# Fitting a minibinder to a DEP domain

How can a small helical protein cover a hydrophobic surface while accommodating the charged and polar groups scattered around it? That is the problem posed by this site on the DEP domain of rat DEP domain-containing protein 7, where aromatic and aliphatic side chains lie among lysine, arginine and aspartate.

Target sequence: LQTQVEVKKRRHHLKRHNDCFVGSEAVDVIYSHLTQNKFFGDVDIPRAKVVRVCQALMDYKVFEAVQTRVFGKDKKPAFEDSSCSLYRFTT

The starting minibinder, 63 residues long: LSAAERKLVRRLSPRFYDILPPPYDVAMKRNGASEAEARRNQLALTAGIYLSLRRRFGGRANN

Structure prediction before any mutation:
Amino acid sequence: LQTQVEVKKRRHHLKRHNDCFVGSEAVDVIYSHLTQNKFFGDVDIPRAKVVRVCQALMDYKVFEAVQTRVFGKDKKPAFEDSSCSLYRFTT
Amino acid sequence: LSAAERKLVRRLSPRFYDILPPPYDVAMKRNGASEAEARRNQLALTAGIYLSLRRRFGGRANN
Repeated sequence: LQTQVEVKKRRHHLKRHNDCFVGSEAVDVIYSHLTQNKFFGDVDIPRAKVVRVCQALMDYKVFEAVQTRVFGKDKKPAFEDSSCSLYRFTT
Repeated sequence: LSAAERKLVRRLSPRFYDILPPPYDVAMKRNGASEAEARRNQLALTAGIYLSLRRRFGGRANN
């Protein structure tokens, strides 16, 4: 009964929320991926460089900031390595 | 990867090369790998970064 209604809502919202992620989580995922890859050997990758990787991804429209009205401009904001910033895949 | 994703990866690759340390330079000095091999490795690195995000957050494992 109640479960049926909740499943219906989650199905609609989950599709949109499944593409939504936190900026610091995106940095963590990429950092972990780069650490696992042997392309760099034992070279340490500073987190700040991973943040710049995320910025490049956003510049190329891989994902976009979830708008908060604060930036109500037509330009995308800079990528933030923060637990308070939200993003979603553009495509 | 789709054709659109391959195009995206090719466009991203030089940007990531400018940001990240060049893994090929280390490998090249150690084993003399070719420029074609270096380019291939850079594209693979770029694709891996892109896919790590899509797999973790994309919610479209079957799409």

All structures and changes in binding described here are computational predictions, and none has been confirmed by measurement. Each candidate makes one mutation in the template, meaning the best design so far, and is compared with it.

## 1. Gly48Ala

Binder Gly48, in helix 2, makes a backbone hydrogen bond to target His33. What is the predicted effect of Gly48Ala on binding?

Negligible. Ala48 rests against target Phe39 and the hydrogen bond disappears, so gain and loss may cancel. The template keeps glycine.

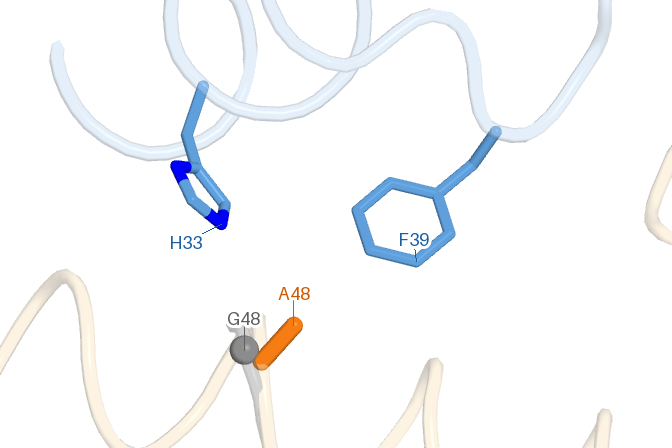
Gly48Ala, with the old residue in gray, the new one in orange, and target His33 and Phe39 in blue. In every panel, a dashed line is a polar contact in that particular model; some don't hold up in repeat predictions, and the text doesn't count them.

## 2. Phe16Met

In helix 1, binder Phe16 lies against target Val53, Ala56 and Leu57. What happens to binding with Phe16Met?

It is predicted to weaken slightly. Methionine reaches only Val53, suggesting that a flexible chain covers this hydrophobic patch less fully than a ring. Phenylalanine stays.

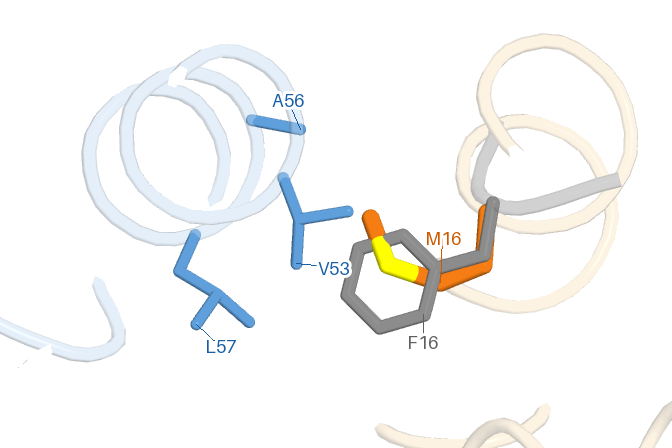
Phe16Met beside target Val53, Ala56 and Leu57.

## 3. Leu8Tyr

Binder Leu8, early in helix 1, touches target Val62. Would Leu8Tyr bind better or worse than the template?

Worse, by prediction, so leucine remains. Tyrosine still meets Val62 and also reaches target Thr91. These contacts do not explain the decline, though the larger, more polar side chain may be harder to accommodate.

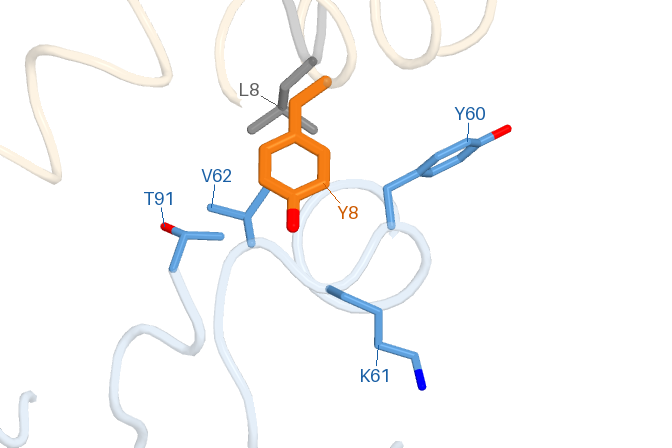
Leu8Tyr with target Tyr60, Lys61, Val62 and Thr91.

## 4. Arg11Lys

Binder Arg11, in helix 1, leans on target Tyr60. Which word describes the expected binding of Arg11Lys?

Similar. Lysine preserves the contact, plausibly because it too offers the ring a long, flexible chain with a positive tip. The mutation is not kept.

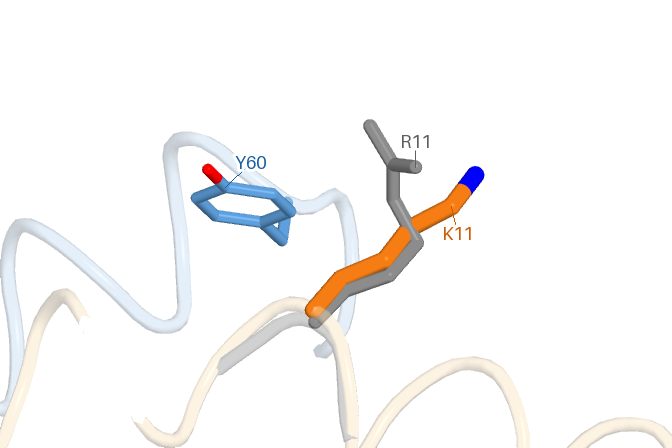
Arg11Lys next to target Tyr60.

## 5. Pro21Arg

Binder Pro21, in helix 1, sits against target Phe40, Val43 and Ile45. How does binding respond to Pro21Arg?

It is predicted to improve slightly, and this candidate becomes the template. Arg21 has no lasting contact with the target, but binder Pro22, Pro23 and Tyr24 now meet target Lys49, Ile45 and Phe39, respectively. Although some packing is lost elsewhere, removing a rigid proline may let this stretch settle more favorably.

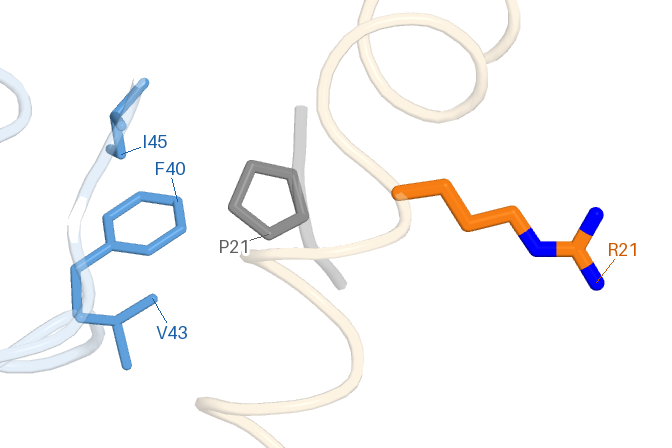
Pro21Arg with target Phe40, Val43 and Ile45.

## 6. Leu45Tyr

In the new template, binder Leu45 of helix 2 contacts target Leu34 and Phe40. Would Leu45Tyr strengthen or weaken binding?

The model has it weakening, and leucine is retained. Tyrosine keeps Phe40 but trades Leu34 for target Phe39, while binder Ala27 and Asn31 lose their hold on Phe39. The ring may crowd out these neighbors.

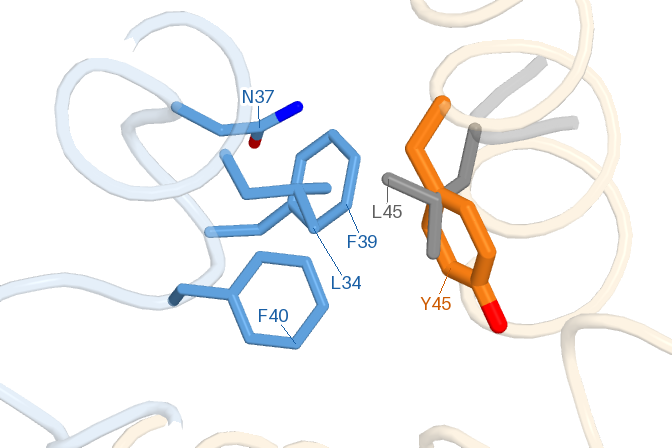
Leu45Tyr among target Leu34, Asn37, Phe39 and Phe40.

## 7. Ser52Ala

Binder Ser52, in helix 2, adjoins target His33. How much should Ser52Ala change predicted binding?

Little. Alanine also touches His33, which suggests that the hydroxyl adds little here. The template is unchanged.

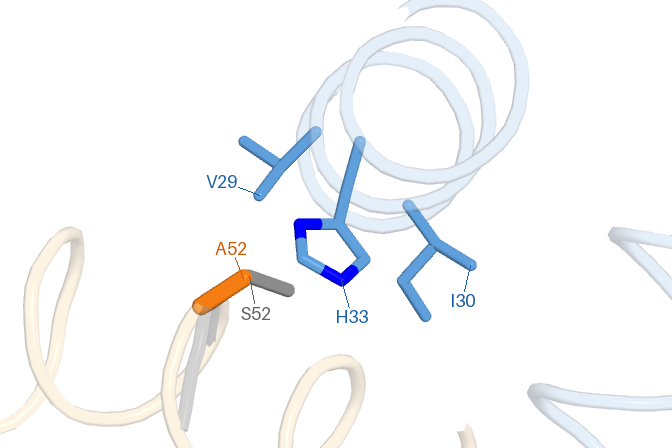
Ser52Ala near target Val29, Ile30 and His33.

## 8. Pro23His

Binder Pro23, in helix 1, touches target Ile45 and Lys49. What happens when the binder carries Pro23His?

Predicted binding improves, making this the new template. Histidine keeps those partners, reaches target Phe40 and Pro46, and hydrogen-bonds to Lys49. Its ring probably suits this mixed surface by offering a flat face for packing and nitrogens for polar bonding.

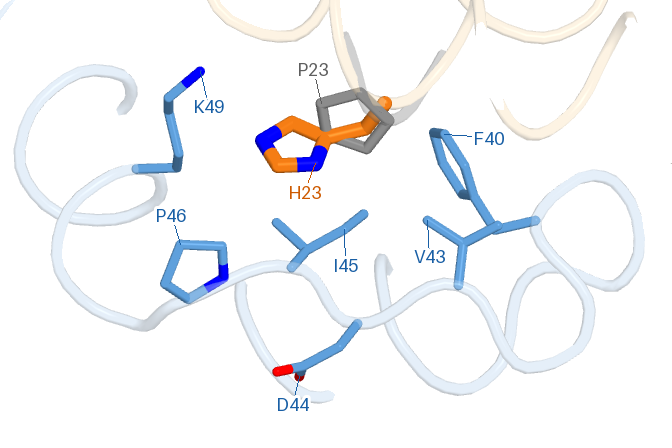
Pro23His with target Phe40, Ile45, Pro46 and Lys49.

## 9. Gly58Leu

Binder Gly58, in the loop after helix 2, only grazes target Phe89. Would Gly58Leu bind better or worse than the template?

It is computed to bind worse and is dropped. Leucine packs against Phe89, but binder Tyr50 loses both that ring and its hydrogen bond to target Thr91. The added bulk may displace Tyr50, or the loop may need glycine's flexibility.

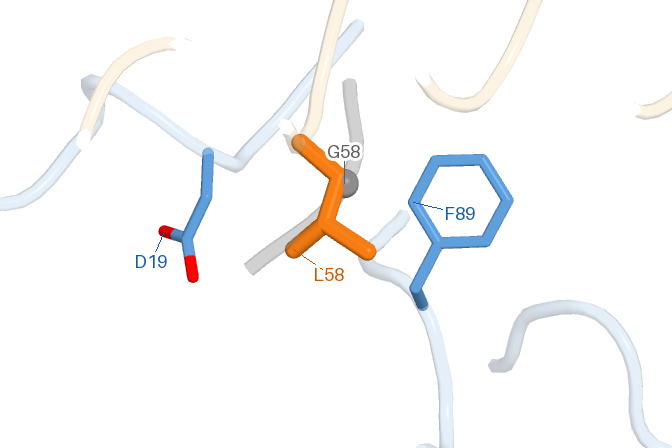
Gly58Leu with target Asp19 and Phe89.

## 10. Tyr24Val

Binder Tyr24, in helix 1, rests on target Phe39 and Phe40. What verdict sums up the modelled binding of Tyr24Val?

Comparable. Valine still touches both rings, so a smaller hydrophobic group appears sufficient. The template retains tyrosine.

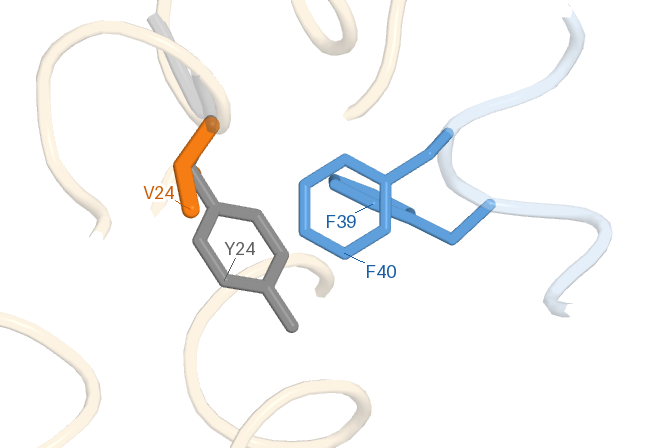
Tyr24Val beside target Phe39 and Phe40.

## 11. Val26Leu

Binder Val26, in helix 1, meets target Val43. What does Val26Leu do to binding?

Binding is expected to stay about level, and valine remains. Leucine finds no stable partner on the target, and the salt bridge from binder Arg30 to target Asp42 disappears. New packing of binder Ile19 and Leu20 against target Lys49 may compensate.

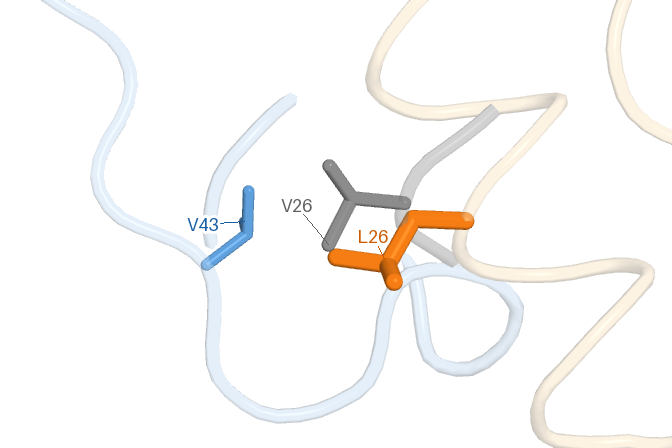
Val26Leu with target Val43.

## 12. Tyr50Val

Binder Tyr50, in helix 2, contacts target Val62 and Phe89 and hydrogen-bonds to target Thr91. Is Tyr50Val likely to bind better or worse?

Worse, according to the prediction, so tyrosine stays. Valine holds none of these contacts. It lacks a hydroxyl and is probably too short to span the gap.

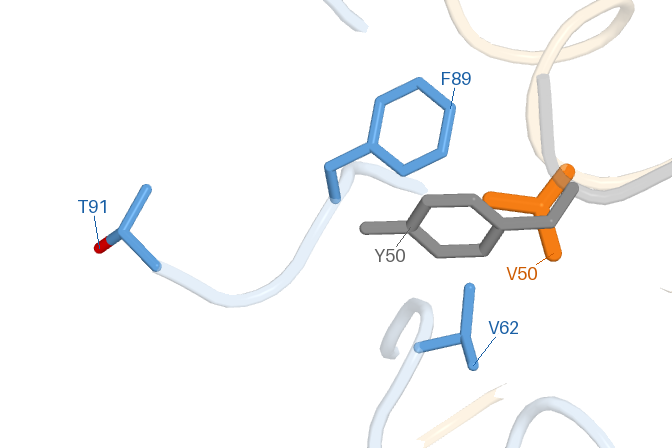
Tyr50Val with target Val62, Phe89 and Thr91.

## 13. Ala38Ile

Binder Ala38, in helix 2, abuts target Phe39. What is the computed consequence of Ala38Ile for binding?

Decline. Isoleucine still touches Phe39, but binder Ala27 parts from target Phe40, and binder Leu8 and Arg15 from target Tyr60. A branched side chain in a tight space may shift the whole binder. Alanine is kept.

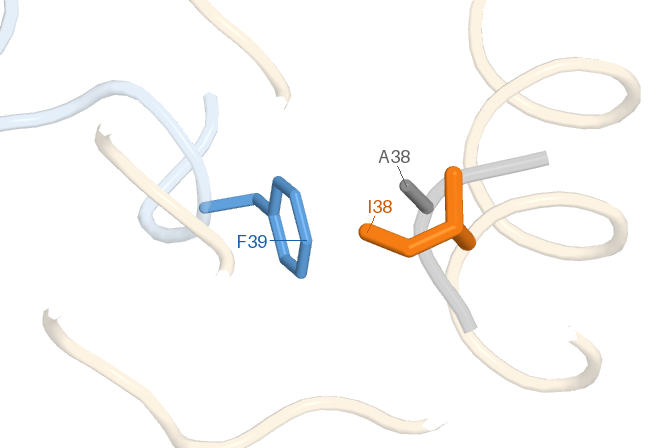
Ala38Ile next to target Phe39.

## 14. Arg11Trp

Binder Arg11, in helix 1, still lies against target Tyr60. What becomes of binding with Arg11Trp?

It is predicted to deteriorate, so arginine stays. Tryptophan touches Tyr60, but binder Leu8 and Arg15 no longer do. Since lysine was tolerated in an earlier template, this position seems to prefer a slender, positive chain to a bulky ring.

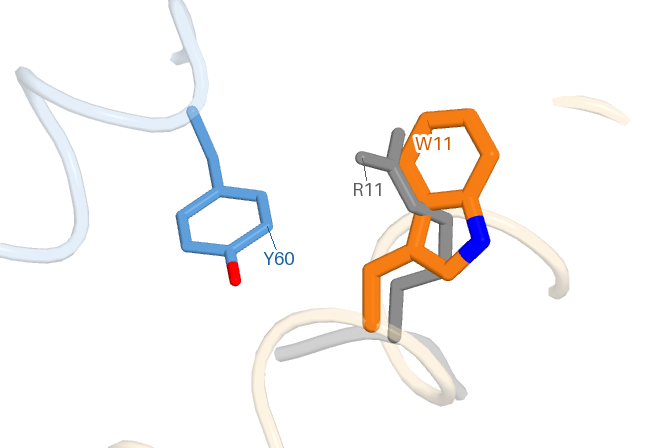
Arg11Trp beside target Tyr60.

## 15. Met28Lys

Binder Met28, in helix 1, contacts target Phe39. Would Met28Lys bind better or worse than the template?

Better, in the model, and the mutation is adopted. Lysine also lies against Phe39 and nothing changes elsewhere, so the contacts do not explain the gain. Its hydrocarbon stem may preserve the packing while its charged tip suits the surrounding water.

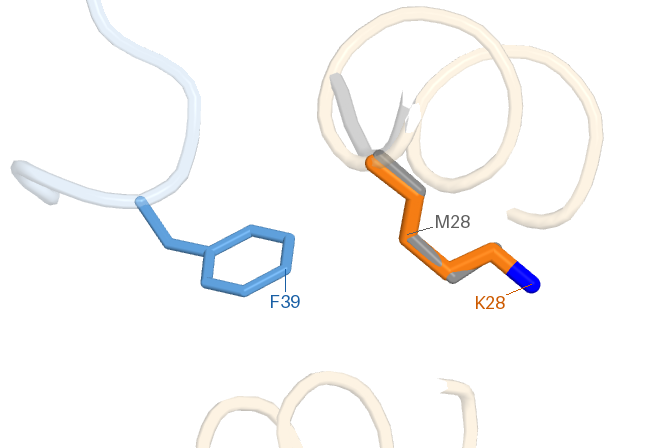
Met28Lys next to target Phe39.

## The resulting design

Candidate 15 is the best overall, carrying Pro21Arg, Pro23His and Met28Lys. It is predicted to bind far better than the starting design, and its interface is modelled with confidence.

Final sequence: LSAAERKLVRRLSPRFYDILRPHYDVAKKRNGASEAEARRNQLALTAGIYLSLRRRFGGRANN

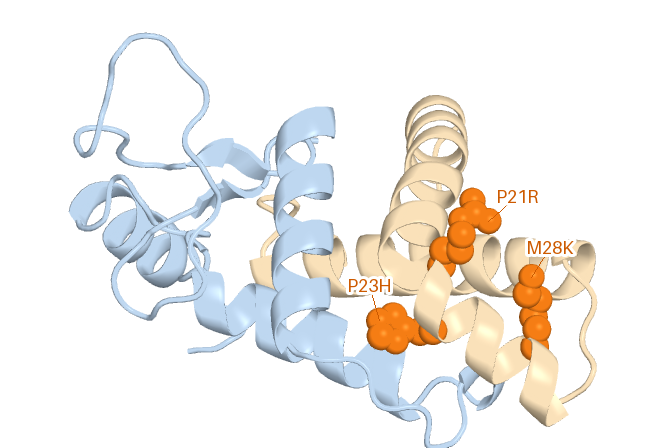
The final complex, with the target in pale blue, the binder in pale orange and the mutated side chains as orange spheres.

## What this target wants from a binder

The predictions favor a broad hydrophobic face with well-placed hydrogen bonds. On the binder, that means phenylalanine at 16 over target Val53, Ala56 and Leu57, leucine at 45 against target Leu34, and tyrosine at 50 reaching target Val62, Phe89 and Thr91. Histidine at 23 likewise combines packing with a hydrogen bond, in its case to target Lys49. Binder Leu12, Ile19, Ile49, Leu53 and Phe57 extend the modelled hydrophobic face, although none was varied.

Around target Phe39, the favored binder residues are a small alanine at 38 and lysine at 28, with either tyrosine or valine at 24. Target Tyr60 accepts arginine or lysine from binder position 11. Arginine is slightly preferred to proline at binder position 21, apparently for indirect reasons, while positions 26, 48 and 52 tolerate the modest changes tried.

The predictions disfavor trimming the binder's rings at 50 and, more mildly, at 16. They also disfavor the bulkier residues tried at 8, 11, 38, 45 and 58. Each of those larger side chains touches the target, yet most cost other binder residues their contacts, so a mutation is best judged across the whole interface.